A tryptophan projects from an exposed strand of the target, exodeoxyribonuclease III from Pseudomonadota, and a 65-residue minibinder lies alongside it.

Target sequence: MTNKLAWFERLIEYAQVLIESGHPVVLAGDYNVVPTDNDIYNPRSWRDNALLQPESRECFRRLVDQGWTDALRAMHGDERIYTYWDYLRRHRGKVFGLRIDHLLVSPALVPRLTAAEVDSWVRDLPNTSDHGPTWIEISSGKKSKLAGV

Starting binder: MSDKIRIVLPAEGEGLTIAILYDPEKNELTVYGPKKYIELITEQQKKFKKEYMPGVDVYVKEKKQ

A model of the two together, with the target as the first chain:
């Protein structure tokens, strides 16, 4: 069992407390896990990589199964969307990416979720991170007497 | 523009996570995370708070986990 798996188990315990609170919560960051083969440009090339480690993918699945909504996946369906790109590979207009940054949204916050995106165009700027800025938008404040649709 | 909050992850990676709690009654965000991540988010908020989080008070607290 690696330090990553121990970290993931502690995260699962913490996340359970957060979701049980019933509060609007986002649990977000770099989880260092590719959840499914649809979250990477070529899973075969990366089969032995730690980011695709089956035990880590299972931990992430257990986490989401607590009731969290994976915002990027929810807003984009089965589209390929990536948060990280391998700058060490040359690319010729091809996207060599993977999704390892996630924003997990609690049930109380889901009705406020209006967008989830990755600003992939930022990676074309000089001196940028291998990760693209990843964000959600939520509607703010108290709602009107009637909930909007 | 005033009725939306955009929550942006820093593009630094590092294998770190944060929890962001939203209080709609007070229109407040409370961010819990490791010290390194808090420093990144605090700087981002100084640059973008007015544009992306108008009228939202943001509190940042260190999480030791």
């Amino acid at each position: 069992m690696t330090n990553k798996l121990a970290w993931f188990e502690r995260l699962i315990e913490y996340a359970q407390v957060l979701i049980e609170s019933g509060h609007p919560v986002v649990l977000a960051g770099d989880y260092n896990v590719v959840p499914t083969d649809n979250d990477i440009y070529n899973p075969r090339s990366w089969r032995d990589n730690a980011l695709l480690q089956p035990e880590s993918r299972e931990c992430f699945r257990r986490l989401v199964d607590q009731g969290w909504t994976d915002a990027l996946r929810a807003m984009h369906g089965d589209e390929r969307i990536y948060t990280y790109w391998d700058y060490l590979r040359r690319h010729r207009g091809k996207v060599f990416g993977l999704r390892i940054d996630h924003l997990l949204v609690s049930p109380a916050l889901v009705p406020r979720l209006t967008a989830a995106e990755v600003d992939s165009w930022v990676r074309d700027l000089p001196n940028t991170s291998d990760h693209g800025p990843t964000w959600i938008e939520i509607s703010s404040g108290k709602k009107s007497k009637l909930a909007g649709v | 523009m005033s009725d939306k909050i955009r929550i942006v992850l820093p593009a630094e990676g590092e294998g770190l996570t944060i929890a962001i709690l939203y209080d709609p009654e007070k229109n407040e965000l409370t961010v819990y995370g490791p010290k390194k991540y808090i420093e990144l988010i605090t700087e981002q908020q100084k640059k973008f708070k007015k544009e992306y989080m108008p009228g939202v008070d943001v509190y940042v607290k260190e999480k030791k986990q």

The binder's first strand pairs with the backbone of target Thr134, Ile136 and Ile138, laying its Arg6 and Val8 against that tryptophan, Trp135. Its second strand pairs with target Pro24, Val26 and Ala28. All structures and effects on binding here are computed, not measured. Each variant makes substitutions in the parent, the best binder so far.

What does M1Q/L9F/I18L do to the starting design?

The modelled interface improves, and this variant becomes the parent. Binder Phe9 keeps the backbone bond to target Thr134 and the contacts with Ala28 and Leu103, and now reaches Val26. Binder Leu18 preserves the pairing with target Ala28, while position 1 stays out of contact. The larger ring may fill this hydrophobic patch better, though its effect is not isolated.

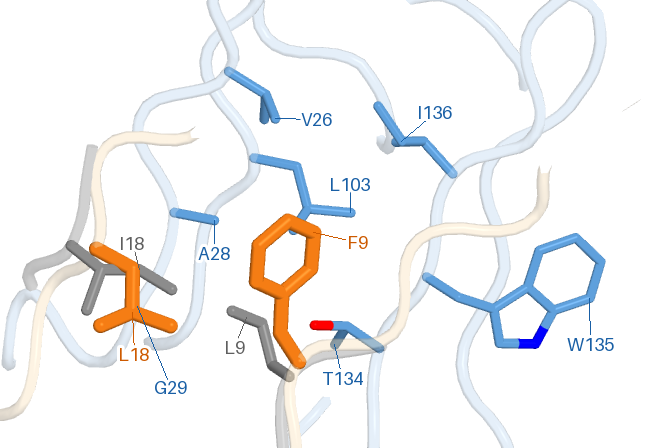
L9F and I18L near target Val26, Ala28 and Leu103, with old side chains gray, new ones orange and target residues blue. Each close-up shows one of several predicted models, with close polar atoms joined by dashes; the text goes by what most predictions agree on, which may be fewer bonds.

How does E14P/T17I/N27G fare?

It ranks lower. Binder Ile17 spreads across target Trp7, Leu11, Leu27 and Tyr31, beyond threonine's contact with Gly29. The new proline meets target Asn32, and the glycine gives up a faint contact. Binder Leu16, however, loses its backbone bond to target Asp30, suggesting that the added packing disturbs the loop.

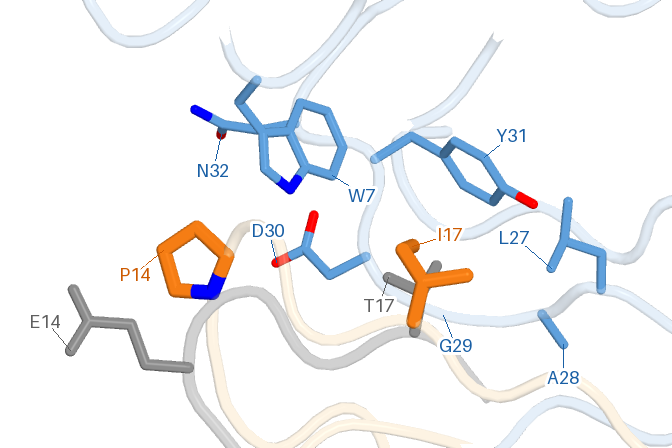
T17I and E14P beside target Trp7, Tyr31 and Asn32.

What happens with I7V/Y22V/P24Q?

The variant comes out far behind in the prediction. In the parent, Tyr22 lies against target Arg112, Ile138 and Ser140 and hydrogen-bonds to the Gly141 backbone. Now the binder shifts, its Val22 and Gln24 land by target Trp7, and its Val7 no longer pairs with target Ile136. Losing the tyrosine may remove an anchor that sets the strand register.

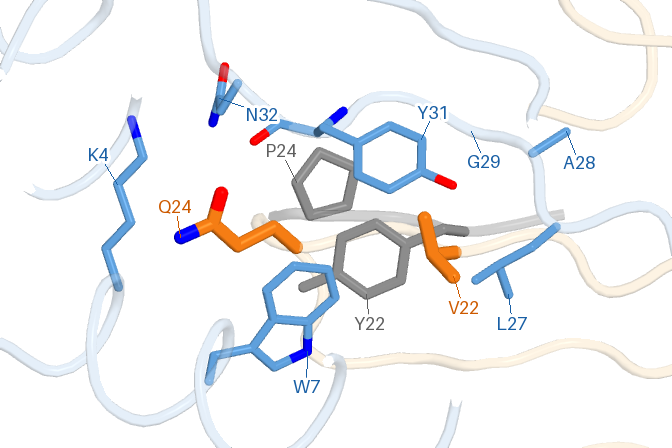
Y22V and P24Q near target Trp7 and Leu27, with the old binder laid onto the new pose.

Where does I7R/A11T/T17V place?

It ranks far worse than the parent. Binder Arg7 retains the backbone bond to target Ile136 but loses isoleucine's side-chain contact with it. Binder Thr11 keeps alanine's contacts, and Val17 reaches target Trp7, Leu27 and Tyr31. A charge in the hydrophobic surroundings of position 7 is a plausible cost.

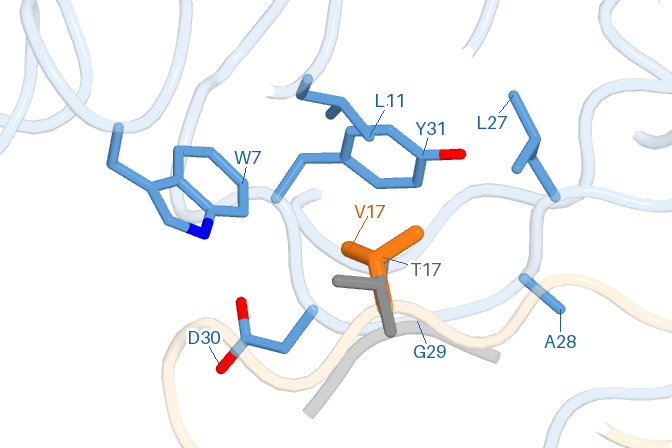
T17V among target Trp7, Leu27, Gly29 and Tyr31.

What is the effect of V8L/E25Y/K63Y?

The modelled interface deteriorates. Binder Leu8 still meets target Trp135, binder Tyr63 still meets target Tyr14, and position 25 has no lasting partner before or after. Binder Pro24 slips off target Arg112, but the contacts at the substituted positions do not explain the drop.

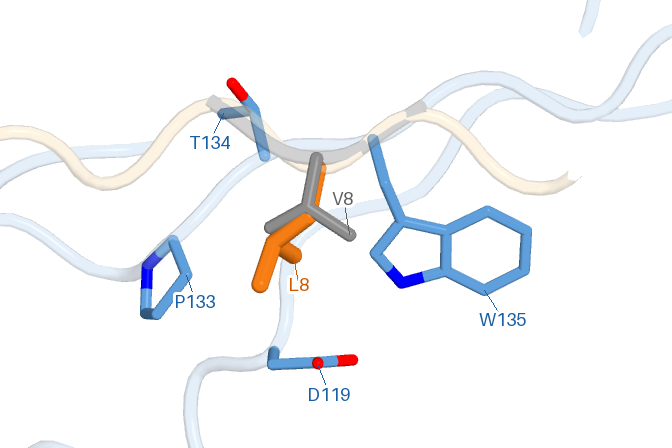
V8L next to target Pro133, Thr134 and Trp135.

How does G15Q/T17M/P24Q compare with the parent?

It ranks much lower. The binder gains local contacts: Gln15 with target Trp7 and Asn32, Met17 with target Trp7, Leu27 and Tyr31, and Gln24 through a hydrogen bond to target Arg112. Yet binder Lys4 loses its salt bridge to target Glu137, and binder Ile20 its side-chain contact with target Val26. The bulkier residues may compromise the fit along both strands.

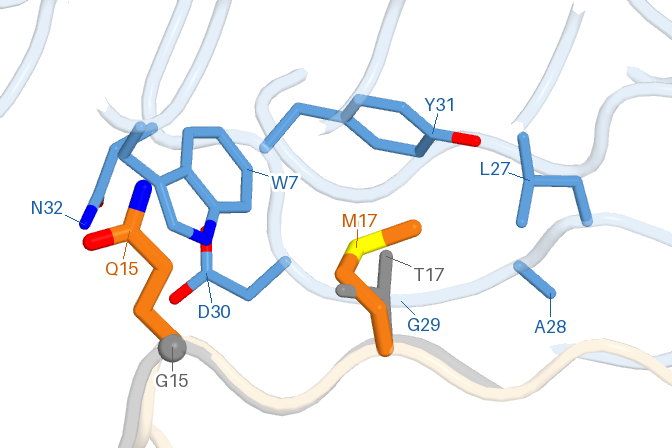
T17M and G15Q near target Trp7, Tyr31 and Asn32.

What comes of L18Y/A19N/Y22R?

This variant falls far behind in the prediction, and the binder cannot be placed reliably. All three substitutions lie in its second strand, where Ala19 faces target Tyr14 and Leu18 in the parent and Tyr22 rests on target Arg112. A polar group on a hydrophobic face and one arginine beside another could both be unfavorable.

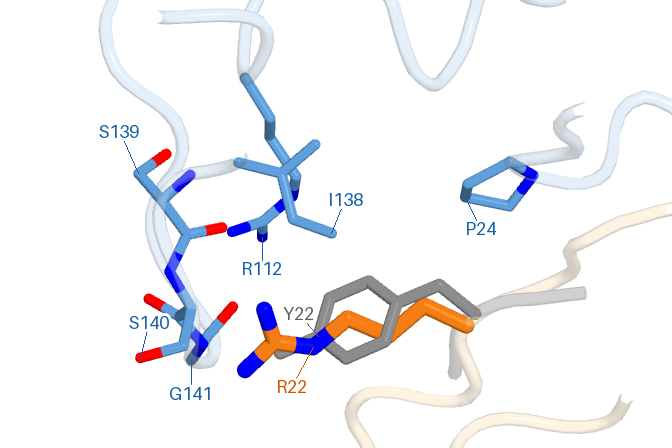
Y22R near target Arg112, Ile138 and Gly141, with the variant laid onto the parent's pose.

And R6M/I20L/K64W?

The modelled interface deteriorates sharply, with the binder docked differently. Its Arg6 normally lies on target Trp135 and forms a salt bridge with Glu137. Met6 instead pairs with target Pro24 and Val26, the second strand's former partners, while binder Leu20 and Trp64 make no lasting contact. The arginine may help specify which strand goes where.

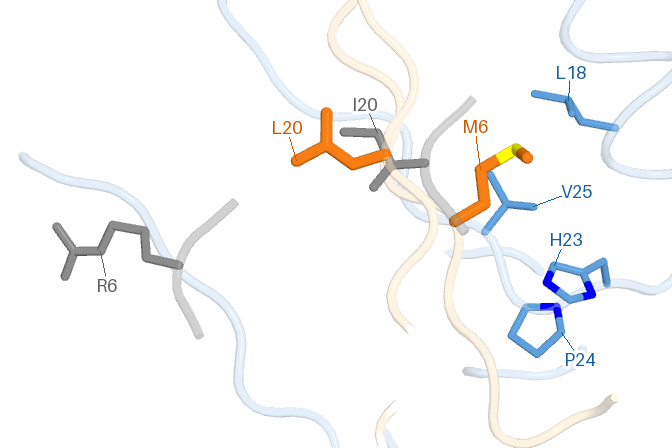
R6M and I20L with target His23, Pro24 and Val25, the old binder laid onto the new pose.

How does the design respond to P24S/N27D/K63V?

It ranks far lower. Binder Ser24 and Asp27 form hydrogen bonds to the target backbone at Lys142 and Gly141, respectively, but proline's contact with target Arg112 and lysine's with target Tyr14 disappear. Polar bonds to a loop may be poor compensation for that packing.

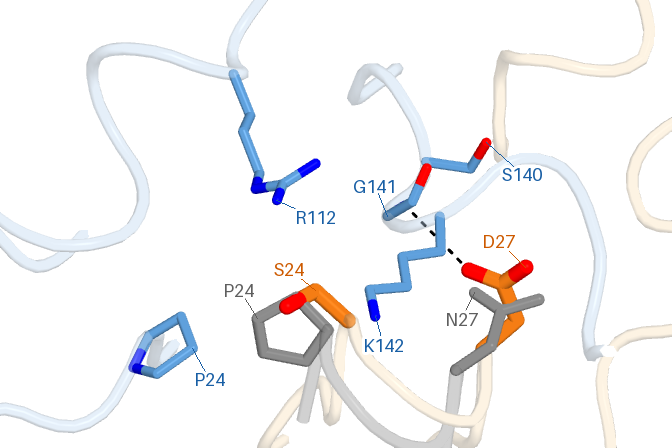
P24S and N27D beside target Arg112, Gly141 and Lys142.

What does A11V/A19Q/E25L do?

It comes out well behind in the prediction. The binder shifts, with Val11 losing alanine's hold on target Ser129 and His131, and Gln19 leaving target Tyr14 and Leu18. Position 25 remains unengaged. Either alanine may occupy a space too tight for its replacement.

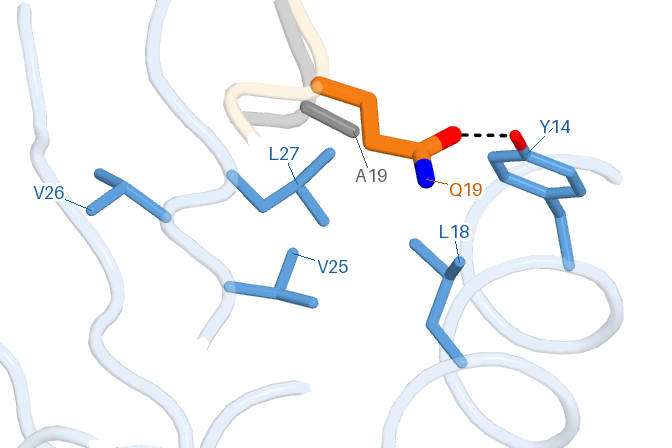
A19Q near target Tyr14, Leu18 and Val25.

Where does V8T/L16M/K63M stand?

It ranks higher and becomes the new parent. Each substituted residue keeps its target partner: Thr8 has Trp135, Met16 the Asp30 backbone, and Met63 Tyr14. Elsewhere, binder Ile7, Phe9 and Ala11 gain contacts with target Ile138, Asp101 and Pro133, respectively, although binder Arg6 loses its salt bridge and Ile20 its packing against target Val26. The first strand may settle more snugly, but no single substitution can take the credit.

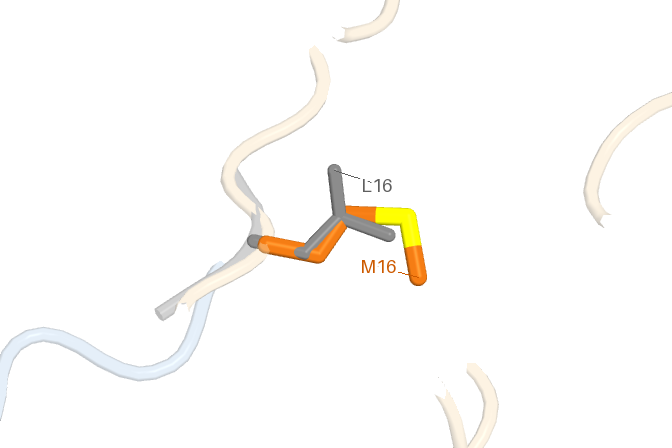
L16M, with no target residue close enough to be drawn.

What follows from T8I/L18I/M63L?

The variant ranks worse. The three positions still meet target Trp135, Ala28 and Tyr14. Binder Arg6 regains its salt bridge, but Ile7 loses target Ile138, and the binder's Phe9 moves from target Gly29 and Asp101 toward Val26 and Leu103. This partly undoes the previous rearrangement, which may account for the decline.

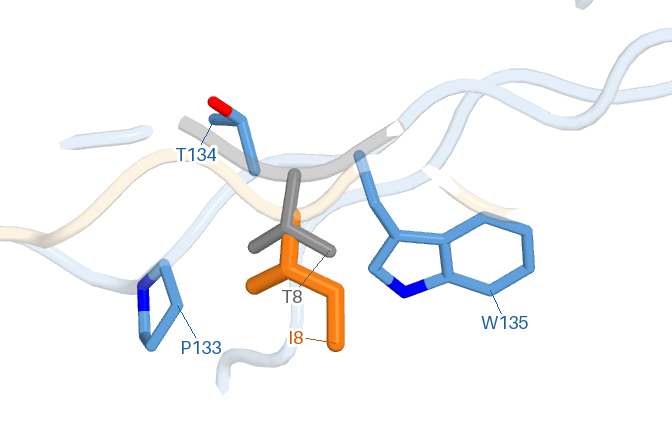
T8I beside target Pro133, Thr134 and Trp135.

How does F9T/I20V/Q65E turn out?

The modelled interface deteriorates. Binder Thr9 adds a hydrogen bond to the target Thr134 backbone but lacks the ring's contact with Asp101. Binder Val20 stays paired with target Val26, and Glu65 is free. With binder Ile7 losing target Ile138 and binder Ala11 its bond to target Ser129, the first strand and following loop seem less well seated.

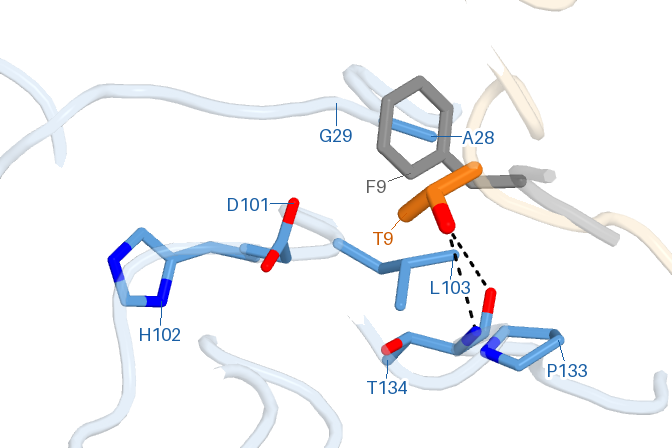
F9T among target Ala28, Asp101, Leu103 and Thr134.

What about I7M/E25D/K64E?

It comes out behind in the prediction. Binder Met7 retains target Ile136 and Ile138, but the shorter Asp25 loses the salt bridge that this parent's Glu25 makes with target Lys142. Binder Glu64 gives up a glancing contact with target Tyr14, and binder Thr8 comes off target Trp135. Any of these losses could contribute.

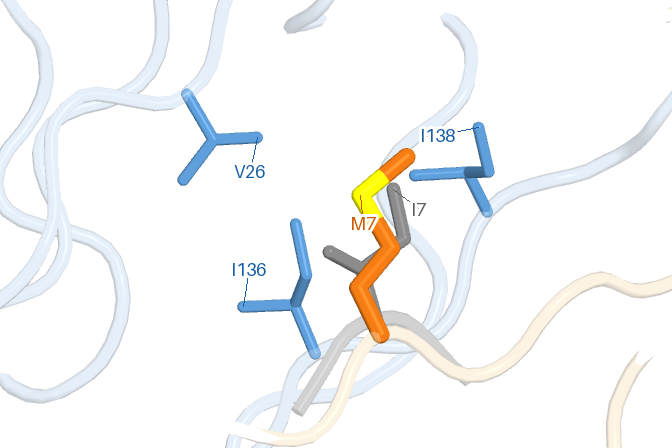
I7M with target Val26, Ile136 and Ile138.

What does the prediction make of I7F/F9K/P24E?

It ranks about level, so the parent stays. Binder Phe7 extends its hydrophobic contacts to target Val26 and Leu109, while binder Lys9 and Glu24 form salt bridges with target Asp101 and Arg112, respectively. Meanwhile binder Tyr22 lets go of target Arg112, Ser140 and Gly141, so the gains and losses may cancel.

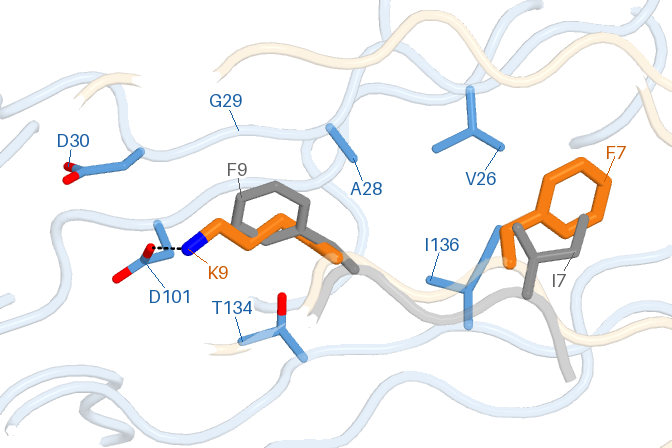
F9K and I7F near target Val26, Asp101 and Ile136.

How does I5E/A11G/E25P perform?

It ranks far worse, and no dependable binding arrangement emerges. In the parent, Ile5 covers target Ile138 and Ser140, Ala11 nestles against target His131 through Pro133, and Glu25 pairs with target Lys142. The variant plausibly suffers from a charge at a hydrophobic contact, a looser loop and a missing salt bridge.

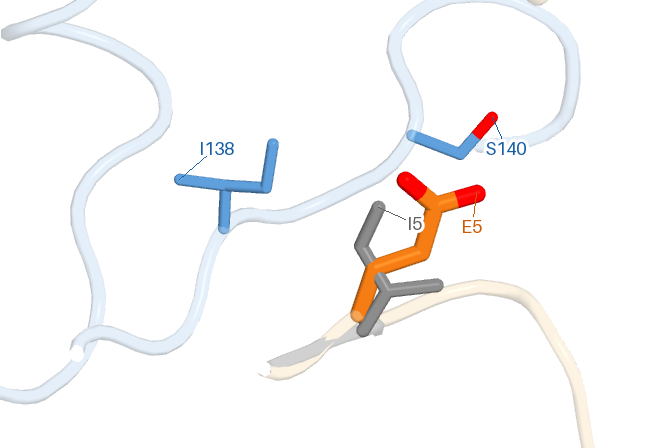
I5E beside target Ile138 and Ser140.

What results from R6I/P10W/A11S?

The modelled interface deteriorates greatly. The binder adopts another orientation, pairing Ile6 with target Pro24 and Val26, and Trp10 with target Ala28 and Asp30. Its Ser11 ends up away from target Ser129. As in the variant containing R6M, the first strand takes the second's place, supporting the idea that binder Arg6 discourages this swap.

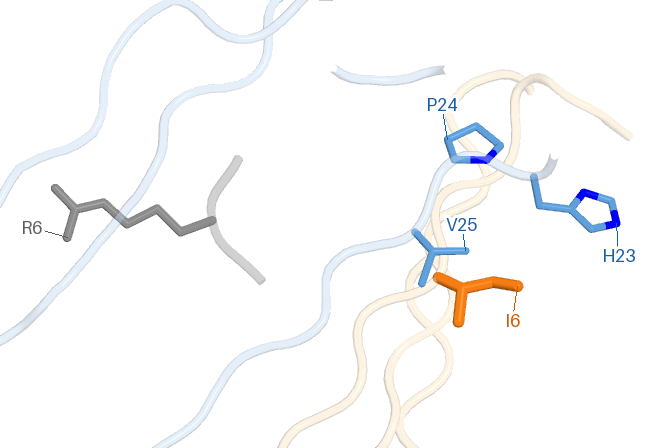
R6I near target His23, Pro24 and Val25, with the old binder laid onto the new pose.

Where does A11L/T17D/Y32I land?

Far behind in the prediction, with the binder's placement too uncertain to read contacts from. Judging from the parent, binder Leu11 may crowd the target loop around His131, and binder Asp17 would put a charge against target Leu27. The replaced Tyr32 only grazes target Tyr14.

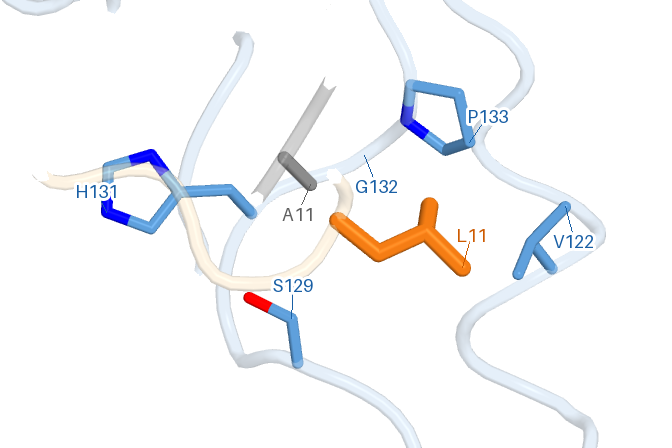
A11L by target Ser129, His131, Gly132 and Pro133.

How does K4Y/I20N/N27Q compare?

The ranking is essentially unchanged, and the parent is kept. Binder Tyr4 trades lysine's salt bridge to target Glu137 for broader contact across Thr114, Glu137 and Ser139. Binder Asn20 keeps the pairing with target Val26 and adds a side-chain hydrogen bond to its backbone, while binder Gln27 remains peripheral. These exchanges appear roughly even.

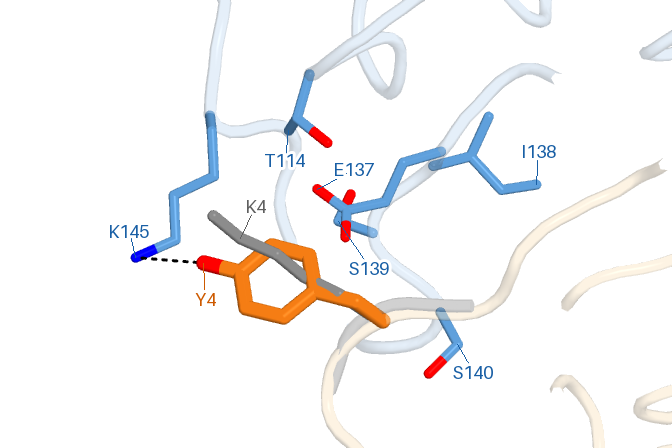
K4Y near target Thr114, Glu137 and Ser139.

Which design is best overall?

It is the one carrying M1Q/L9F/I18L and V8T/L16M/K63M. It ranks far better than the start, and its interface is predicted with confidence.

Final binder: QSDKIRITFPAEGEGMTLAILYDPEKNELTVYGPKKYIELITEQQKKFKKEYMPGVDVYVKEMKQ

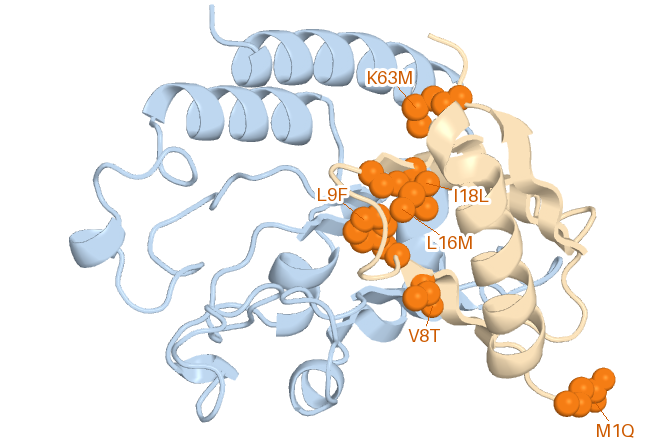
The whole final complex, with the target pale blue, the binder pale orange and side chains that differ from the start as orange spheres.

What does this target want from a binder?

The predictions favor two strands held in register, one paired along target Thr134 to Ser140 and the other along target Pro24 to Asp30. Because substitutions always come in groups, the side-chain preferences are inferences. On the binder's first strand, they point to hydrophobic Ile5 and Ile7 against target Ile138 and Ile136, Arg6 and a compact Thr8 over target Trp135, and Phe9 by target Ala28 and Asp101. Phe7 with Lys9 is tolerated in the company of Glu24.

Elsewhere in the binder, the favored residues are small alanines at 11 and 19, Tyr22 and Pro24 against target Arg112, Glu25 within reach of target Lys142, and methionines at 16 and 63. Positions 4 and 20 show some latitude. The predictions argue against charge at binder positions 5 and 7, hydrophobic replacements for Arg6, and replacing Ala11, Ala19 or Tyr22. Variants with extra hydrophobic contact at position 17 also rank lower, so keeping both strands seated appears to matter more than adding contacts.